Mutating a nanobody against ferrous iron transport protein A

Target, bacterial ferrous iron transport protein A: MKTLDSLKVGETTKVVSVHGEHTALRRRLLDMGLTPDTEVSITRMAPLGDPIELSLRGYSLTIRKSDASLVEVL

Starting nanobody, numbered sequentially along the chain: DVQLVESGGGLVQPGGSLRLSCAASGFTISTYIMSWFRQAPGKEREFIGAILSGSGSTYYADSEKGRFTISRDNSKNTLYLQMNSLRPEDTAVYYCAARNPGSREYSSGYSYWGQGTLVTVSS

Backbone model:
Amino acid sequence: MKTLDSLKVGETTKVVSVHGEHTALRRRLLDMGLTPDTEVSITRMAPLGDPIELSLRGYSLTIRKSDASLVEVL
Amino acid sequence: DVQLVESGGGLVQPGGSLRLSCAASGFTISTYIMSWFRQAPGKEREFIGAILSGSGSTYYADSEKGRFTISRDNSKNTLYLQMNSLRPEDTAVYYCAARNPGSREYSSGYSYWGQGTLVTVSS
């Protein structure tokens, strides 16, 4: 299984699903637009590789690497 | 023939630690999302946490207070639950379970379940 945290800056993929049943984190990730079939690009990483800046649906958002590890991608 | 077999349960004193094992056969655990559940007498089955296929990233139910750690050993095809600072309310039957990645739903449709191992926390 490939997850969003494994990508490098400049890579683009699609969301397959968001894991984390029984967590508020999963709800937040979905609410931020990381829903199935959404195209997402890695646009920036902080010097330590965390947090990660994404581009999706015409906007940017920043998430922790640990949060990105719950997002299954193509 | 798919099988999940939990072991390592038993009687432990409050404040103690215990490591549960879940030995898998008939499939490769690293290709599945592996989870631990528990069920105390008279209560509904409760999700503890999971380890994701491939990456090995873990997550835990929001109700979990950081006393439990999930890991796996792919060379032994075995899932583990390390339980620390055990309390009487942790007394339950503990189950491991497996589900396929790639589901577009977050429902808990688990394909395989173990028979469970009893953990009793009592002085």

All structures and outcomes here are computed predictions rather than measurements, and real binding may differ.

1. The first variant combines L52Y and P101E. Binder Leu52, in CDR2, rests against target Met1, His19 and Leu70, while Pro101, in CDR3, lies on the same methionine. The pair is predicted to weaken binding, and the starting design remains the current lead. No reliable binding pose emerges. Tyrosine may be too bulky, or glutamate may suit the nonpolar methionine poorly.

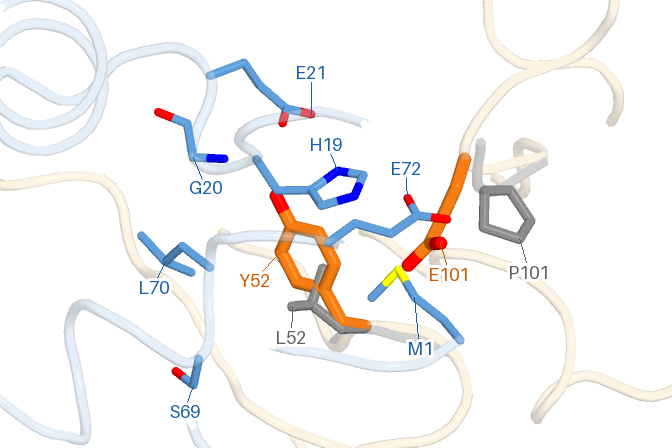
L52Y and P101E near target Met1, His19 and Leu70, with old side chains in gray, new ones in orange and target residues in blue. Throughout, dashed lines are the polar contacts of just the one model drawn; some don't hold up in repeat predictions, and the text doesn't count them.

2. S55T is paired with R99Y. Binder Ser55 has no lasting contact with the target, whereas Arg99, in CDR3, forms a hydrogen bond to target His19 and a salt bridge to Glu21. This variant ranks lower, and its placement is uncertain. Tyrosine cannot supply arginine's positive charge, so the salt bridge is the likelier loss, though S55T may contribute.

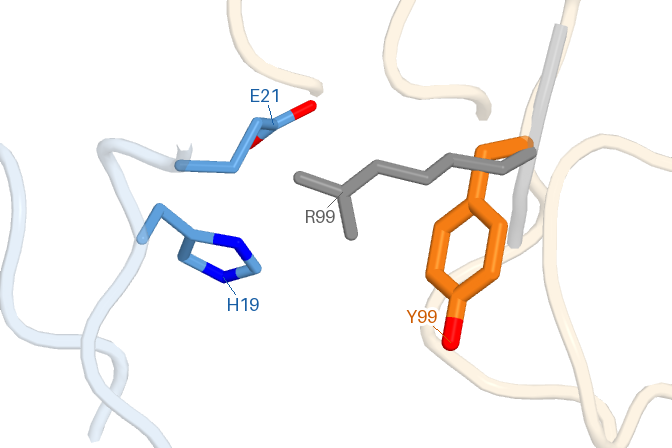
R99Y beside target His19 and Glu21.

3. I33L changes a CDR1 isoleucine that only grazes target His19. Binding is predicted to weaken, and the complex cannot be modelled with confidence. So slight a contact does not explain the result; perhaps isoleucine's branching near the backbone helps support the neighbouring loops.

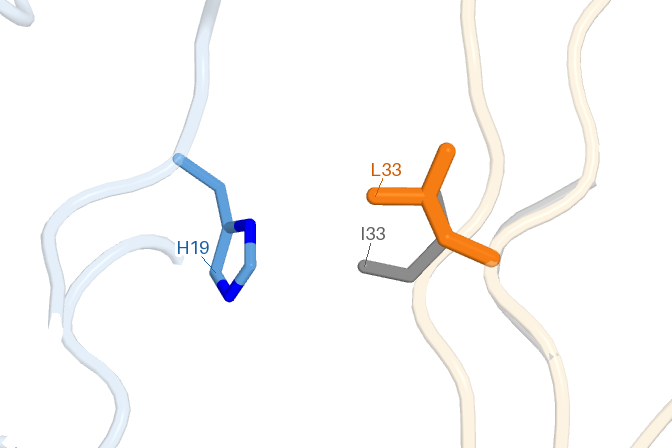
I33L next to target His19.

4. R99Y and P101D together replace the binder arginine that engages target His19 and Glu21 and the proline that touches Met1. The variant ranks below the current lead and has no dependable pose. Removing a positive charge while adding a negative one probably suits a surface bearing target Glu21 and Glu72 poorly, although the two effects cannot be separated.

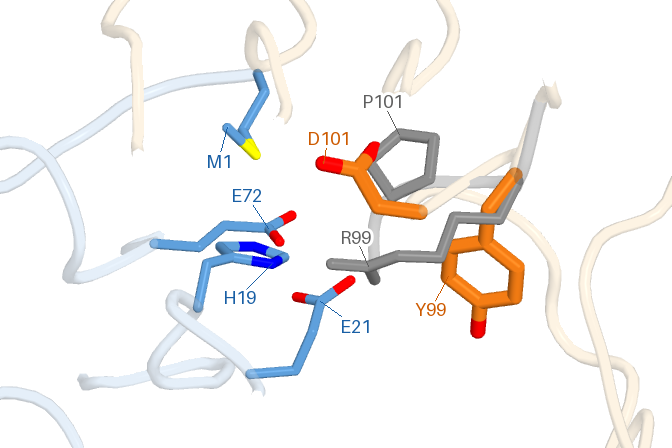
R99Y and P101D with target Met1, His19, Glu21 and Glu72.

5. R99N alone exchanges the partner of target His19 and Glu21 for a short, neutral amide. The prediction is weaker binding, with no settled arrangement of the two proteins. Asparagine can form hydrogen bonds, so this result suggests that polarity is not enough and that arginine's charge, reach or both are needed.

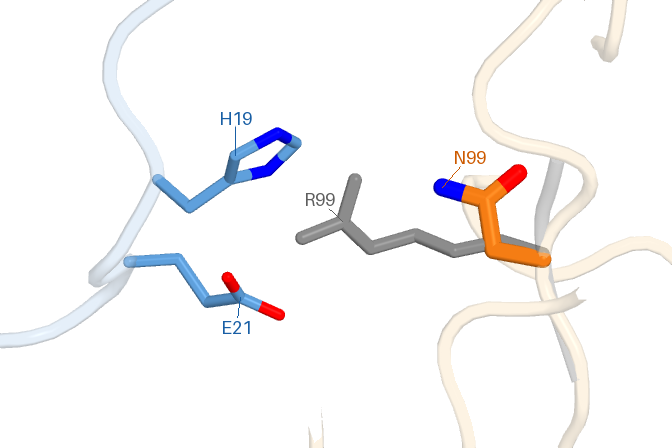
R99N with target His19 and Glu21.

6. The next mutations are S57E and G102Y. Binder Ser57, in CDR2, brushes target Ser69, and the backbone of Gly102, in CDR3, hydrogen-bonds to target Glu72. Together they lower the ranking and leave the pose unresolved. Tyrosine could disturb a backbone shape that glycine adopts easily, while the new glutamate might be repelled by target Asp67.

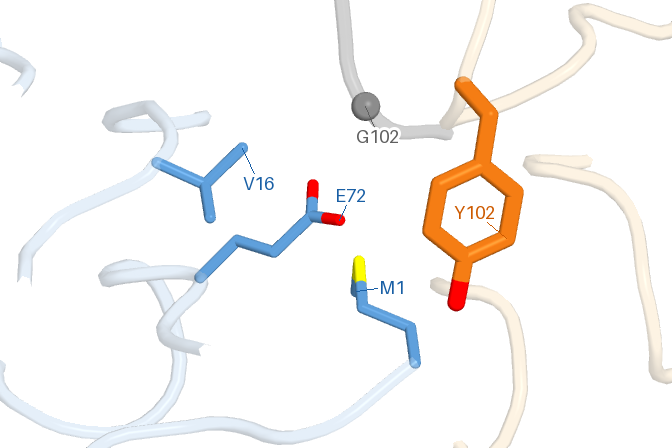
G102Y near target Met1, Val16 and Glu72.

7. L52W puts tryptophan in place of the binder leucine nestled against target Met1, His19 and Leu70. It is predicted to weaken binding. New contacts cannot be assigned with confidence, but the rigid double ring plausibly needs more room than this site offers.

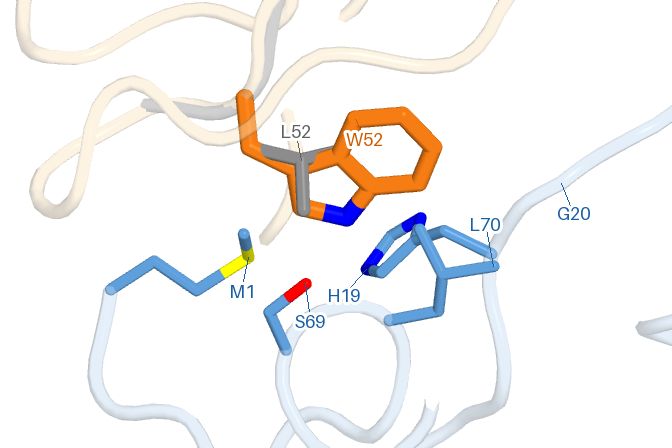
L52W among target Met1, His19 and Leu70.

8. L52Y now appears by itself, again replacing the leucine that meets target Met1, His19 and Leu70. The variant ranks lower and lacks a convincing pose. Tyrosine is therefore unfavourable even without P101E. Taken with tryptophan, it suggests that this patch prefers a compact aliphatic side chain to an aromatic ring.

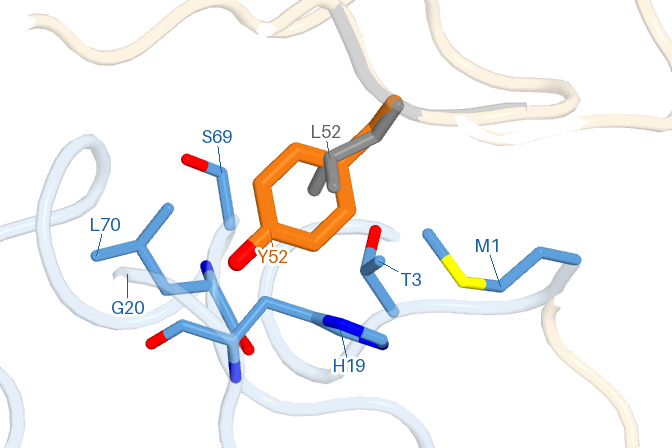
L52Y among target Met1, His19, Ser69 and Leu70.

9. I33L returns alongside N100S. Binder Ile33 skims target His19, and Asn100, in CDR3, has no consistent partner on the target. Predicted binding is weaker than for the current lead, and the interface is poorly defined. The serine does not rescue I33L, and its own effect remains unknown.

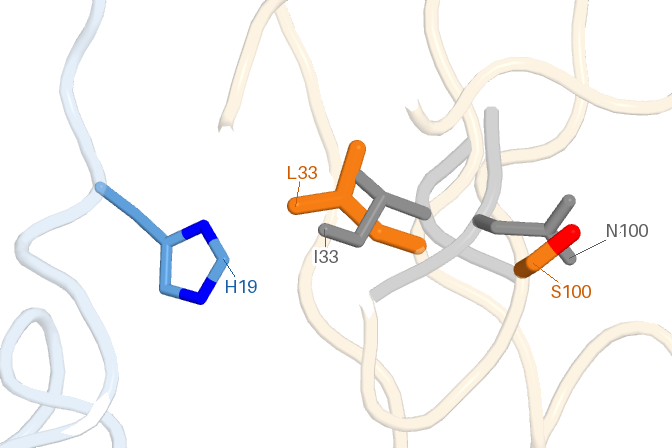
I33L and N100S shown with target His19.

10. E105P replaces a CDR3 glutamate that makes no stable contact with the target. This mutation is predicted to strengthen binding, and the variant becomes the current lead. Pro105 sits against target Glu21 and Arg26. Elsewhere, binder Ile33 gains contact with target Met1 and binder Tyr59 adds a hydrogen bond to the backbone of target Gly20, while the salt bridge from binder Arg104 to target Asp37 disappears. Proline probably helps by stiffening the loop, adding a packing surface and removing a negative charge near Glu21.

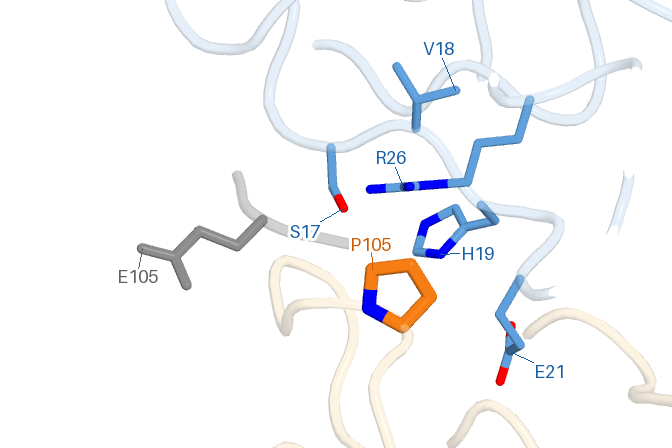
E105P near target His19, Glu21 and Arg26.

11. S53V and Y59H both alter CDR2 of the new lead. Binder Ser53 touches target Met1. Tyr59 spreads across target His19, Gly20, Glu21 and Leu70, hydrogen-bonding to Glu21 and the Gly20 backbone. The variant ranks far lower, with no trustworthy pose. The smaller histidine is unlikely to reproduce both the ring packing and the reach of tyrosine's hydroxyl, though valine may share the blame.

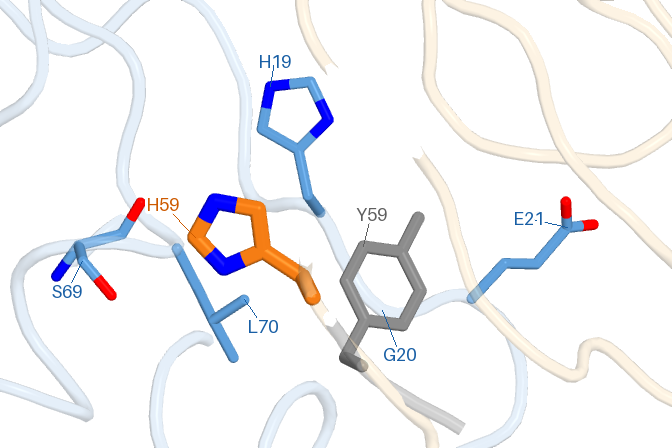
Y59H beside target His19, Gly20, Glu21 and Leu70.

12. L52F comes with Y59L. In the current lead, Leu52 contacts target Met1 and His19, and Tyr59 covers target His19 to Glu21 and Leu70. Binding is predicted to weaken greatly, and the nanobody cannot be placed reliably. Leucine at 59 has no side-chain group for hydrogen bonding, and phenylalanine brings another aromatic ring to 52; either or both could be responsible.

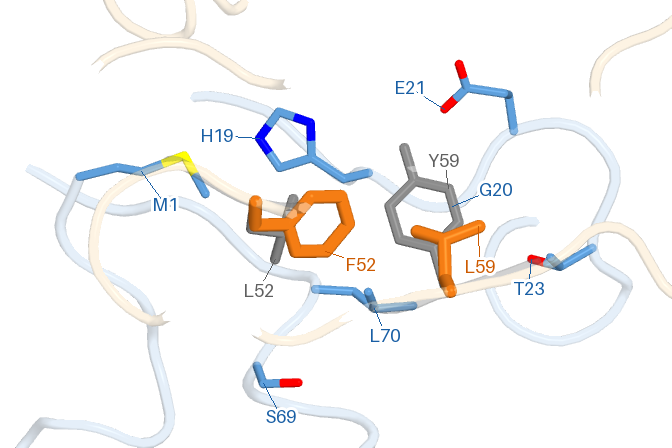
Y59L and L52F with target Met1, His19, Glu21 and Leu70.

13. S53P is combined with G109S. Binder Ser53 lies against target Met1, while Gly109, in CDR3, has no regular target contact. The variant ranks higher, and both mutations join E105P in the current lead. Pro53 keeps the Met1 contact, and Ser109 finds no steady partner. Binder Arg104 now touches target Pro36, but binder Ile33 leaves Met1, and a hydrogen bond from binder Tyr106 to target Arg26 is lost. These exchanges do not clearly explain the gain. Proline may steady CDR2 and suit the nonpolar methionine, but neither mutation is tested alone.

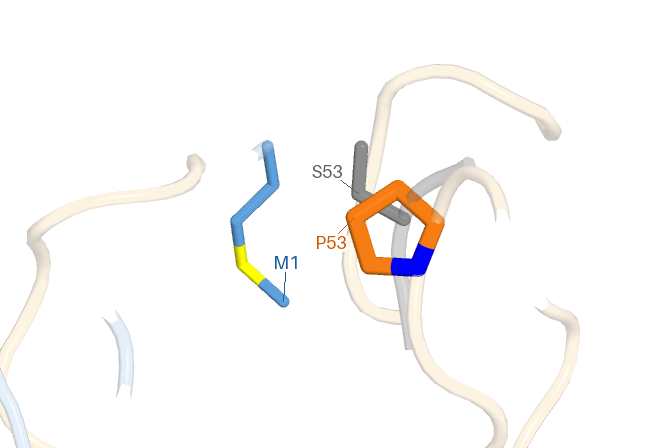
S53P next to target Met1.

14. S57V and P105A replace the binder serine at the edge of target Ser69 and the proline lying on target Glu21 and Arg26. The result is a lower ranking. Val57 makes only glancing contact with target Ser69 and Leu70, and Ala105 keeps Glu21 but loses Arg26. Reduced packing and a looser CDR3 are plausible causes, with valine apparently offering little in return.

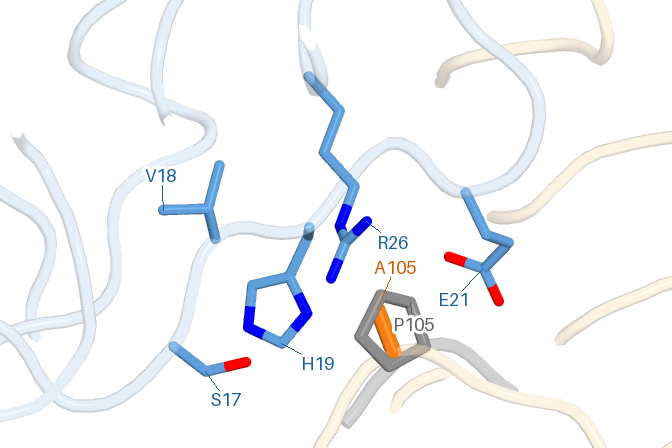
P105A near target Glu21 and Arg26.

15. S57R is made together with R104T. Binder Ser57 scarcely reaches target Ser69, and Arg104, in CDR3, leans on target Pro36. The pair is predicted to strengthen binding, and both are carried forward. Arg57 hydrogen-bonds to target Ser69 and the Ser66 backbone and lies against Leu70, while Thr104 only grazes target Ser17 and Arg26. Arginine's long chain and hydrogen-bonding tip appear to bridge the gap to this target helix, although R104T may also contribute.

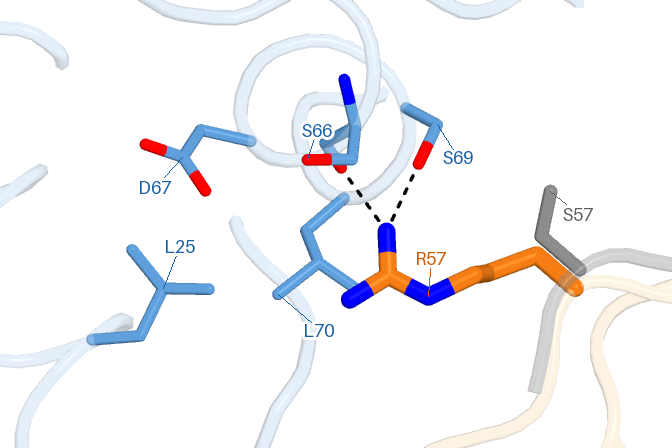
S57R beside target Ser66, Asp67, Ser69 and Leu70.

16. R99T places a small, branched, polar residue where the current lead's arginine engages target His19 and Glu21. The variant ranks far lower and yields no credible pose. Like tyrosine and asparagine, threonine cannot form the salt bridge, and the gains elsewhere seem unable to make up for it.

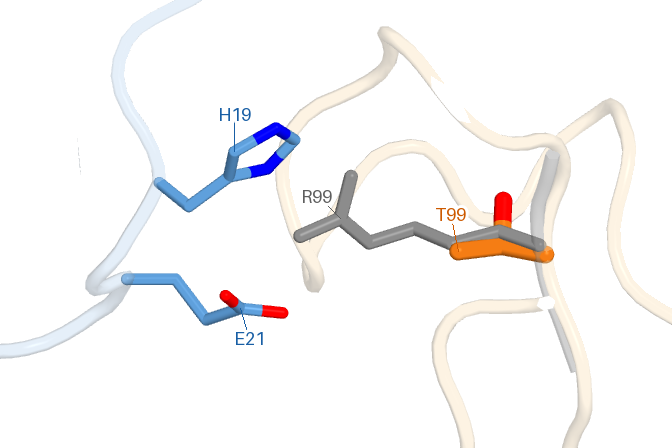
R99T beside target His19 and Glu21.

17. R57S and P105E restore two starting residues, replacing the arginine that contacts target Ser66, Ser69 and Leu70 and the proline against target Glu21 and Arg26. Predicted binding weakens sharply, and the pose becomes uncertain. Giving up both sets of contacts is the likely cost. That does not fully explain the uncertain pose, since the starting design has a defined interface with Ser57 and Glu105.

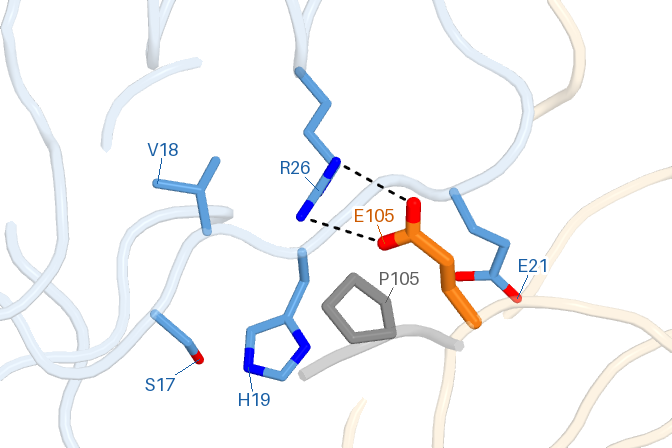
P105E near target His19, Glu21 and Arg26.

The best design overall is variant 15, which carries S53P, S57R, R104T, E105P and G109S. It ranks far higher than the starting nanobody, and its interface is predicted with confidence.

Its sequence: DVQLVESGGGLVQPGGSLRLSCAASGFTISTYIMSWFRQAPGKEREFIGAILPGSGRTYYADSEKGRFTISRDNSKNTLYLQMNSLRPEDTAVYYCAARNPGSTPYSSSYSYWGQGTLVTVSS

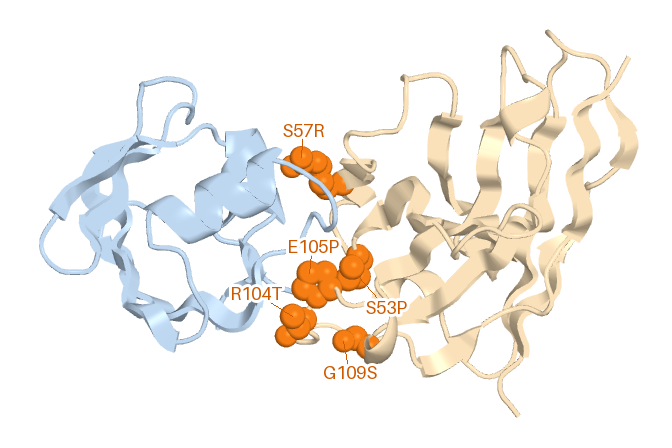
The whole final complex, with the target in pale blue, the binder in pale orange and side chains that differ from the start as orange spheres.

The predictions favour a binder centred on the target loop around His19 and Glu21. Binder position 99 calls for arginine's length and positive charge, and position 59 appears to need a tyrosine that both packs and hydrogen-bonds. A compact leucine at 52 fits against target Met1 and His19, with binder Ile33 and Pro101 best retained nearby, as is Gly102 with its backbone bond to target Glu72. Binder Phe47, Asp62, Ser103 and Tyr110 complete the interface, but their tolerance of change is untested.

Around that core, the predictions favour proline at 105, against target Glu21 and Arg26. They also support a long hydrogen-bond donor, arginine, at 57 and a proline at 53, though each arrives with a second mutation. The changes to avoid are neutral replacements for Arg99, aromatic rings at 52 and leucine at 33. Smaller residues at 59 and new acidic side chains facing the target also look unfavourable, on evidence drawn mostly from paired mutations.